The target is an ACT domain-containing protein from Mycobacteriales. Its binding site spans strands, loops and helices, mixing nonpolar patches with charged side chains.

Target sequence: MRTAVVRVGVDPAGELGAEQLSDGMATLRELLGDRGAEVLDNQLAELPAHRREVEVLIAGDDAPELQAIAMDLCAKAFGTSPAAGVVTFVSRGTDEDVRGVLAGFGLTGDIERTVDGEGWDVVTVTLDKADLARIPESRVHTALEASLNCEVHIRTV

The starting design is a 92-residue minibinder: RDVRADLEIYLGNELVGSESYGSSQIDFERQRFRARFSLDNPSDEDQLFRVYLIVRDDDDDDDDEIIDYDSRTILIDPNVSGRKFSSKFNLQ

Co-folded model of the target and the binder:
């Protein structure tokens, strides 16, 4: 099970002042704490209204479901109509993360991690060519690089 | 348009690393940027790092406006030194 980082625009209309934003964050922390979730600290009042986003950490793998939960809690905490932001996932950059991404596509593969001449990790994932007939290699590659935070190569056999 | 990108690395609320990139170092037409950085966790507990790539208006004034950003959230095992990452950030 992964942990999602859900970005939510909490005051897109620019209606709240600094004290209201601080109160909303405190309320949001309480609501999230009740369900074992967190919000990352930030300086909301220092951001322009259209960039006033919080980052909510929620355990789970279903990004649309977690986004809906985070948006509902933000609406309650801030009293605004929140805007949906990007969903990403916390990662360690490990081979286990690779298996998690591949499993999400219904894939399995061999994983080889090497270090290049400048000291940067390179991960090569070997997949069965038949498995990629229904899933674009580029989608798998993008998901792997986002999860690993390193250079990824896909090899087919 | 003159822009710059700032890589900012936080542990909790503490800025623990930063680097700036000028417009000549950034391919804004592709709306993607790869940044390389290292993270250290000398403690005996997992540490959660927040890595931001922030695009700012690099006009002539002091009050540069954030145009866009992307982030990664990375968990580092205890007693890890110099763990290197090469993250690809997606910008609008």
């Amino acid at each position: 099970m992964r942990t999602a980082v859900v970005r939510v625009g909490v005051d897109p209309a620019g209606e709240l002042g600094a004290e209201q934003l601080s109160d909303g964050m405190a309320t949001l922390r309480e609501l999230l704490g009740d369900r074992g979730a967190e919000v990352l600290d930030n300086q909301l009042a220092e951001l322009p209204a259209h960039r006033r986003e919080v980052e909510v950490l929620i355990a789970g793998d279903d990004a649309p479901e977690l986004q809906a939960i985070a948006m509902d809690l933000c609406a309650k905490a801030f009293g605004t109509s929140p805007a949906a932001g990007v969903v990403t996932f916390v990662s360690r950059g490990t081979d286990e993360d690779v298996r998690g991404v591949l499993a999400g596509f219904g894939l399995t593969g061999d994983i080889e991690r090497t270090v290049d001449g400048e000291g940067w990790d390179v991960v090569t994932v070997t997949l069965d060519k038949a498995d990629l007939a229904r899933i674009p290699e580029s989608r798998v590659h993008t998901a792997l690089e986002a999860s690993l935070n390193c250079e990824v190569h896909i090899r087919t056999v | 348009r003159d822009v710059r990108a700032d890589l900012e690395i936080y542990l909790g609320n503490e800025l623990v690393g930063s680097e700036s990139y000028g417009s000549s170092q950034i391919d804004f037409e592709r709306q993607r940027f790869r940044a390389r950085f290292s993270l250290d966790n000398p403690s005996d507990e997992d540490q959660l790092f927040r890595v931001y790539l922030i695009v700012r208006d690099d006009d002539d004034d002091d009050d540069d406006e954030i145009i866009d950003y992307d982030s990664r959230t990375i968990l580092i095992d205890p007693n890890v030194s110099g763990r290197k990452f090469s993250s690809k950030f997606n910008l609008q």

Every structure and binding outcome here is a computer prediction, not a measurement. Each candidate makes substitutions in the best binder so far, called the parent, and is compared with it.

Q: Which binds more strongly, the parent or a candidate with Leu75 to Tyr and Arg83 to Gly?

A: The parent is predicted to, and it stays. Tyr75 keeps leucine's contacts with target Val90, Ser91 and Arg92. Gly83, however, loses arginine's hydrogen bonds to the backbone of target Arg92 and Gly93, and binder Phe85 and Ser87 no longer nestle against target Asn149. The lost bonds are a plausible cause, though the substitutions are not separated.

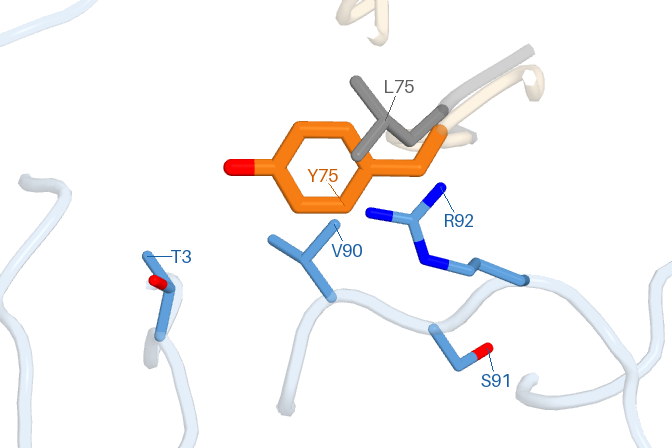
Leu75 to Tyr near target Val90, Ser91 and Arg92, with the old side chain gray, the new one orange and target residues blue. Throughout, dashed lines are the polar contacts of just the one model drawn; a bond that most other predictions lack is treated as absent in the text.

Q: How does Lys84 to His change binding?

A: Predicted binding is much the same, so the parent stays. Lysine lies against target Trp120, and histidine does likewise while also touching target Gly119. Either side chain seems able to cover the tryptophan ring.

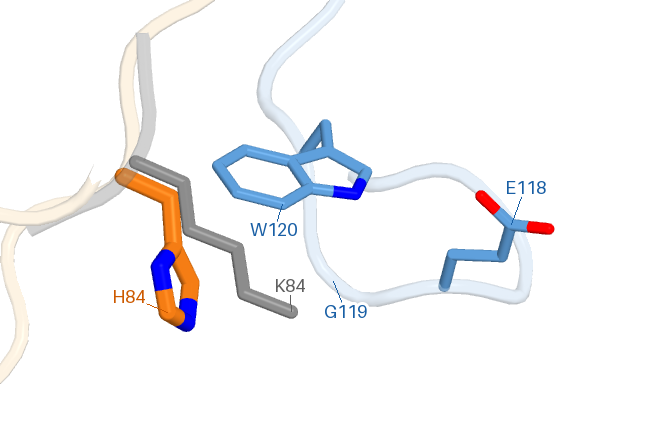
Lys84 to His beside target Gly119 and Trp120.

Q: Does Tyr52 to Asn make a better or a worse binder?

A: A better one, by prediction, and it becomes the parent. Tyr52, on a strand, touched and hydrogen bonded to target Glu55, whereas the shorter asparagine makes no lasting contact. Binder Asn13 and Tyr69 also lose bonds to target Asp41 and Glu53, respectively. These losses do not explain the gain; perhaps removing the ring lets the binder settle differently.

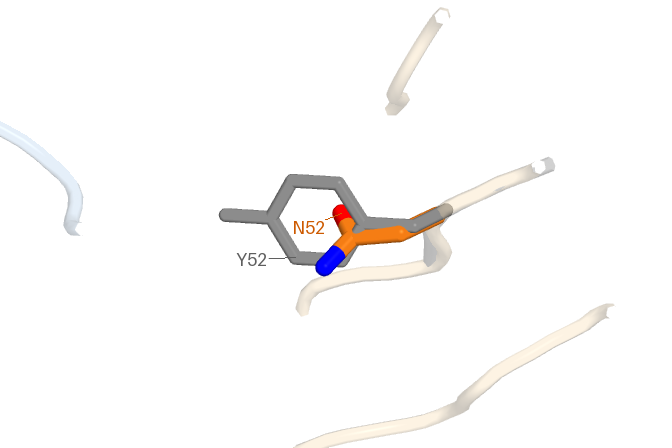
Tyr52 to Asn, with the old binder laid onto the new pose and no target residue close enough to draw.

Q: Does Arg83 to Asn weaken the interaction?

A: Yes, the modelled interaction weakens, and the parent is kept. Arginine reaches from its strand to the backbone of target Arg92 and Gly93, while asparagine finds no regular partner. Polarity alone appears insufficient without arginine's reach.

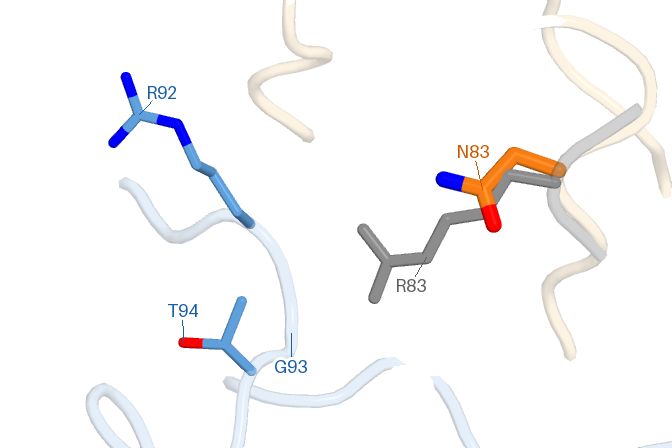
Arg83 to Asn near target Arg92, Gly93 and Thr94.

Q: How does a candidate with Tyr69 to Phe and Asp77 to Trp stack up against the parent?

A: Far behind in predicted binding, so it is dropped. Phe69 preserves tyrosine's contacts with target Asn42, Leu47 and Arg51. In a binder loop, Trp77 rests against target Arg92 but cannot form aspartate's salt bridge, and binder Leu75 loses its backbone bond to target Ser91. Disruption around this target loop may be responsible, but neither substitution is tested alone.

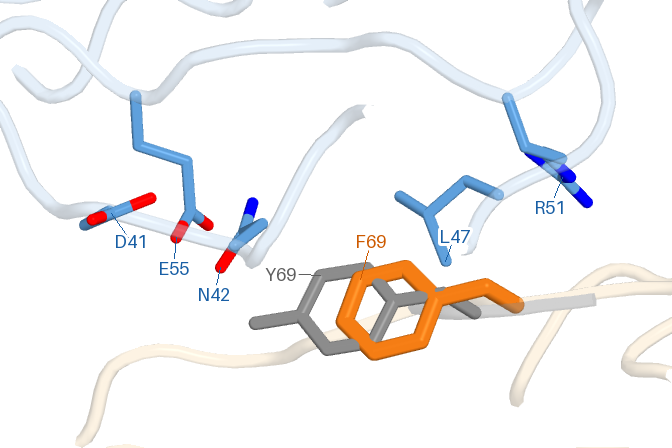
Tyr69 to Phe among target Asn42, Leu47, Arg51 and Glu55.

Q: Would Arg34 to Thr with Arg83 to Ala give a stronger or a weaker candidate?

A: Weaker, the prediction says, and the parent stands. Thr34 gives up a salt bridge to target Glu145 and contact with target Glu151. Binder Arg32 picks up Glu145, while binder Lys88 lets go of it. Ala83 loses the bonds to the target backbone, as Asn83 did, which could be enough to account for the decline.

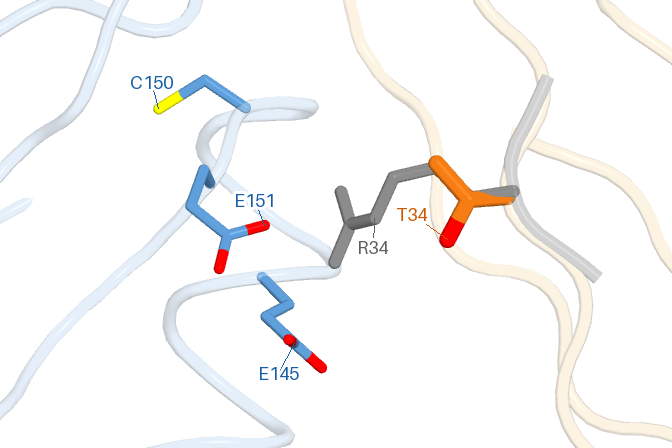
Arg34 to Thr near target Glu145, Cys150 and Glu151.

Q: Which binds more strongly, the parent or a candidate with Gln92 to Lys?

A: Neither; they look equivalent in the prediction, and glutamine stays. At the binder's tail, it touches target His50 and Arg51, while lysine touches only His50. That contact with Arg51 seems to contribute little.

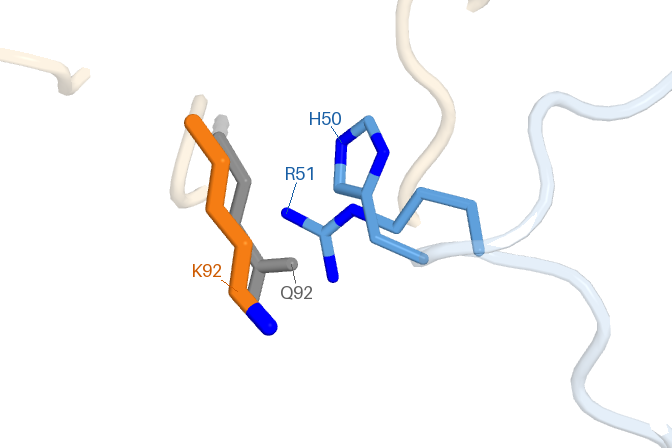
Gln92 to Lys beside target His50 and Arg51.

Q: What does Arg34 to Ala do to binding?

A: It leaves computed binding about as is, and is not carried forward. Alanine loses the contacts with target Glu145 and Glu151, but binder Arg32 again bridges to Glu145, possibly compensating. This points toward position 83 as the trouble in the earlier pair, although threonine at 34 is never tested alone.

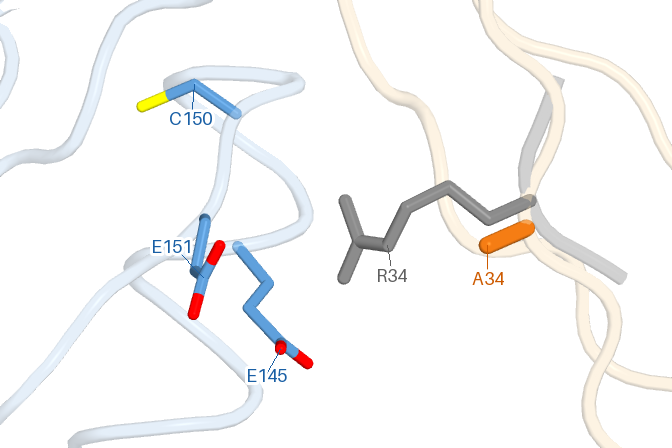
Arg34 to Ala near target Glu145 and Glu151.

Q: Is the binder better or worse with Thr73 to Tyr?

A: It is predicted to be better, and this candidate is the new parent. Threonine only grazed the target from its strand. Tyrosine reaches target Val5, Glu55 and Leu57 and hydrogen bonds to Glu55. Its ring probably fills spare room over nonpolar strand residues, while its hydroxyl suits the neighbouring acid.

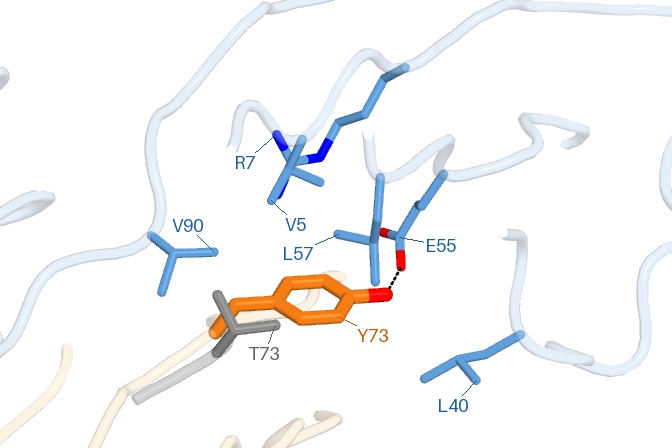
Thr73 to Tyr among target Val5, Leu40, Glu55, Leu57 and Val90.

Q: Do Tyr73 to Thr and Lys84 to His together weaken the interaction?

A: Yes, it is modelled as weaker, so the parent remains. Thr73 surrenders the contacts with target Val5, Glu55 and Leu57, while His84 still covers target Trp120. Since histidine alone made little difference earlier, losing the tyrosine is the likely cause.

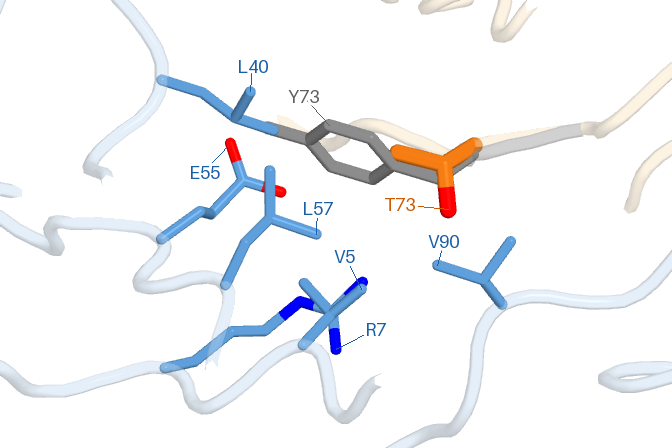
Tyr73 to Thr among target Val5, Glu55 and Leu57.

Q: Where does a candidate with Arg36 to Leu and Tyr69 to Phe stand against the parent?

A: Far behind, as predicted binding goes, and it is set aside. Leu36 still touches target Trp120 but forfeits salt bridges to target Asp116 and Glu118. Phe69 keeps target Leu47 and Arg51 but lacks the hydroxyl that, in this parent, bonds to target Glu55. Either loss could matter. Phe69 now features in both steep declines so far, though always with another substitution.

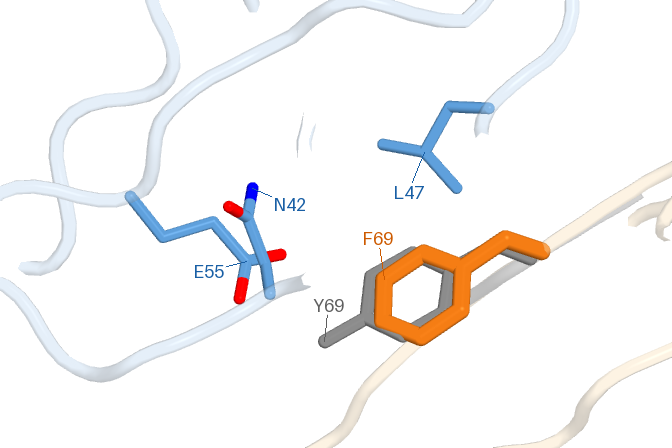
Tyr69 to Phe near target Asn42, Leu47 and Glu55.

Q: Would Leu48 to Ile with Ile74 to Thr make a stronger or a weaker candidate?

A: Stronger, it seems from the prediction, and both substitutions enter the parent. Ile48 keeps contact with target Val90 and adds target Thr3. Thr74 trades contact with target Asn149 for a hydrogen bond to the backbone of target Ser91, which isoleucine's side chain cannot make. Elsewhere, new interactions include a bond from binder Asp68 to target His50, while binder Arg83 releases target Gly93. The credit cannot be divided between the substitutions.

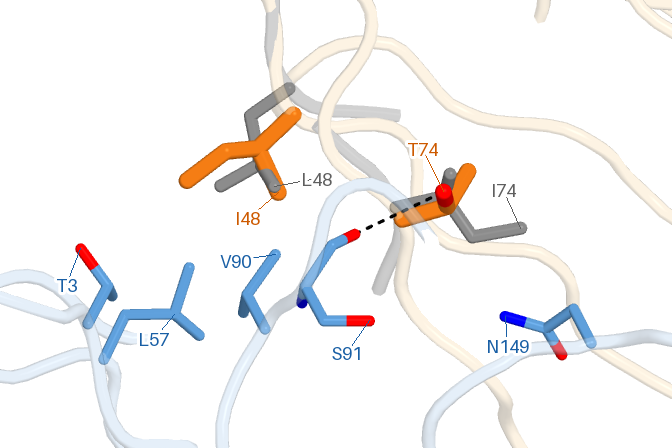
Leu48 to Ile and Ile74 to Thr near target Thr3, Val90, Ser91 and Asn149.

Q: Which binds more strongly, the parent or a candidate with Lys88 to Asn?

A: They are predicted to be about equal, so lysine stays. It only brushes target His141 and Glu145, whereas asparagine hydrogen bonds to Glu145. A bond to this helix may gain little over bonding to water.

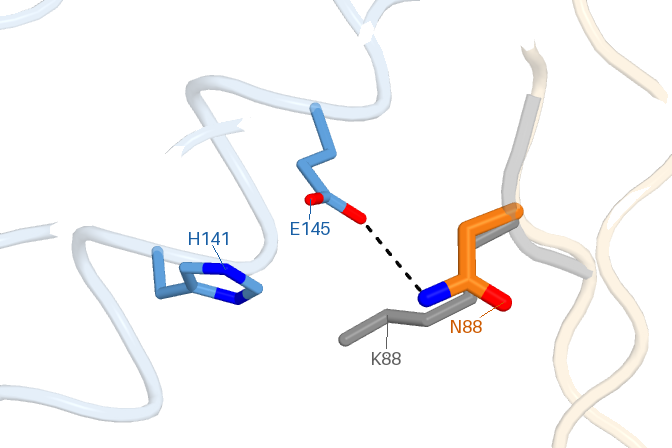
Lys88 to Asn beside target His141 and Glu145.

Q: How does Asp68 to His affect binding?

A: It sharply erodes predicted binding and is not kept. Aspartate hydrogen bonds to target His50 and forms a salt bridge with target Arg51; histidine merely skims Arg51. Binder Tyr69 also loses its bonds to target Arg51 and Glu55, and binder Ile66 leaves target Pro48. The negative charge probably anchors this whole stretch against the target's basic loop.

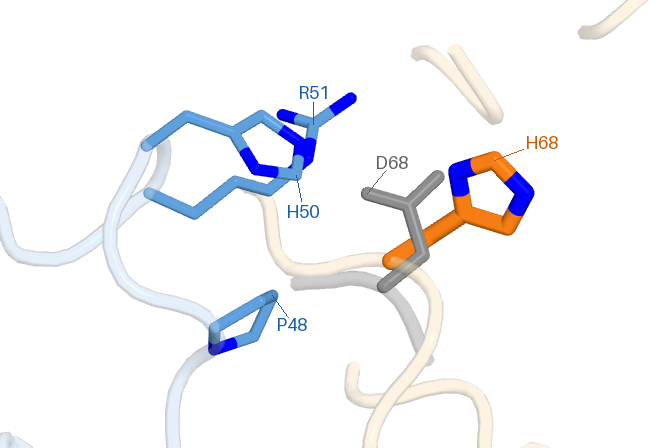
Asp68 to His near target Pro48, His50 and Arg51.

Q: Do Phe85 to Gln and Ser87 to Thr make a better or a worse binder?

A: Neither; it stays comparable in the prediction, and the parent is retained. Gln85 has only slight contact with target Asn149, where phenylalanine sat snugly, while Thr87 preserves serine's hydrogen bond to it. Binder Arg83 loses its bond to target Arg92 without evident cost, so that bond may not fully explain the earlier preference for arginine.

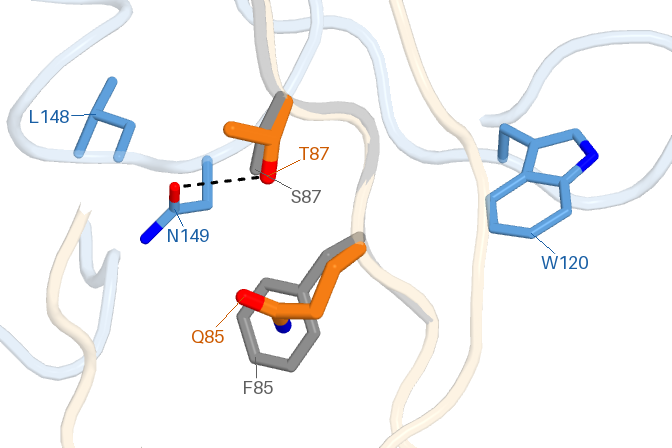
Phe85 to Gln and Ser87 to Thr near target Trp120, Leu148 and Asn149.

The best design carries Leu48 to Ile, Tyr52 to Asn, Thr73 to Tyr and Ile74 to Thr. It is predicted to bind far better than the start, with a confidently modelled interface.

Final sequence: RDVRADLEIYLGNELVGSESYGSSQIDFERQRFRARFSLDNPSDEDQIFRVNLIVRDDDDDDDDEIIDYDSRYTLIDPNVSGRKFSSKFNLQ

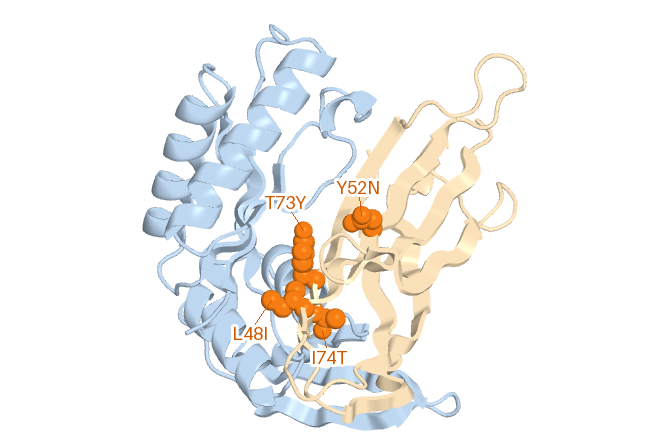
The final complex, with the target pale blue, the binder pale orange and side chains that differ from the start as orange spheres.

For this target, the predictions favor tyrosine at binder position 73, covering target Val5, Leu40, Leu57 and Val90 and bonding to Glu55. They favor an acid at binder 68 facing target His50 and Arg51, arginine at 83 near the backbone of target Arg92, and asparagine over tyrosine at 52. Binder Ile48 and Thr74 are favored as a pair, beside target Val90 and Ser91. Backbone bonds from binder Leu75 to target Ser91, and from binder Ser86 to target Asn149 and Cys150, also run through the modelled interface.

Binder Arg36, Tyr69 and Asp77 look worth keeping for their polar partners, though the evidence comes only from paired substitutions. Binder positions 34, 84, 85, 87, 88 and 92 tolerate at least some change. Above all, the predictions argue against shortening the side chains at 73 or 83, or removing the charge at 68.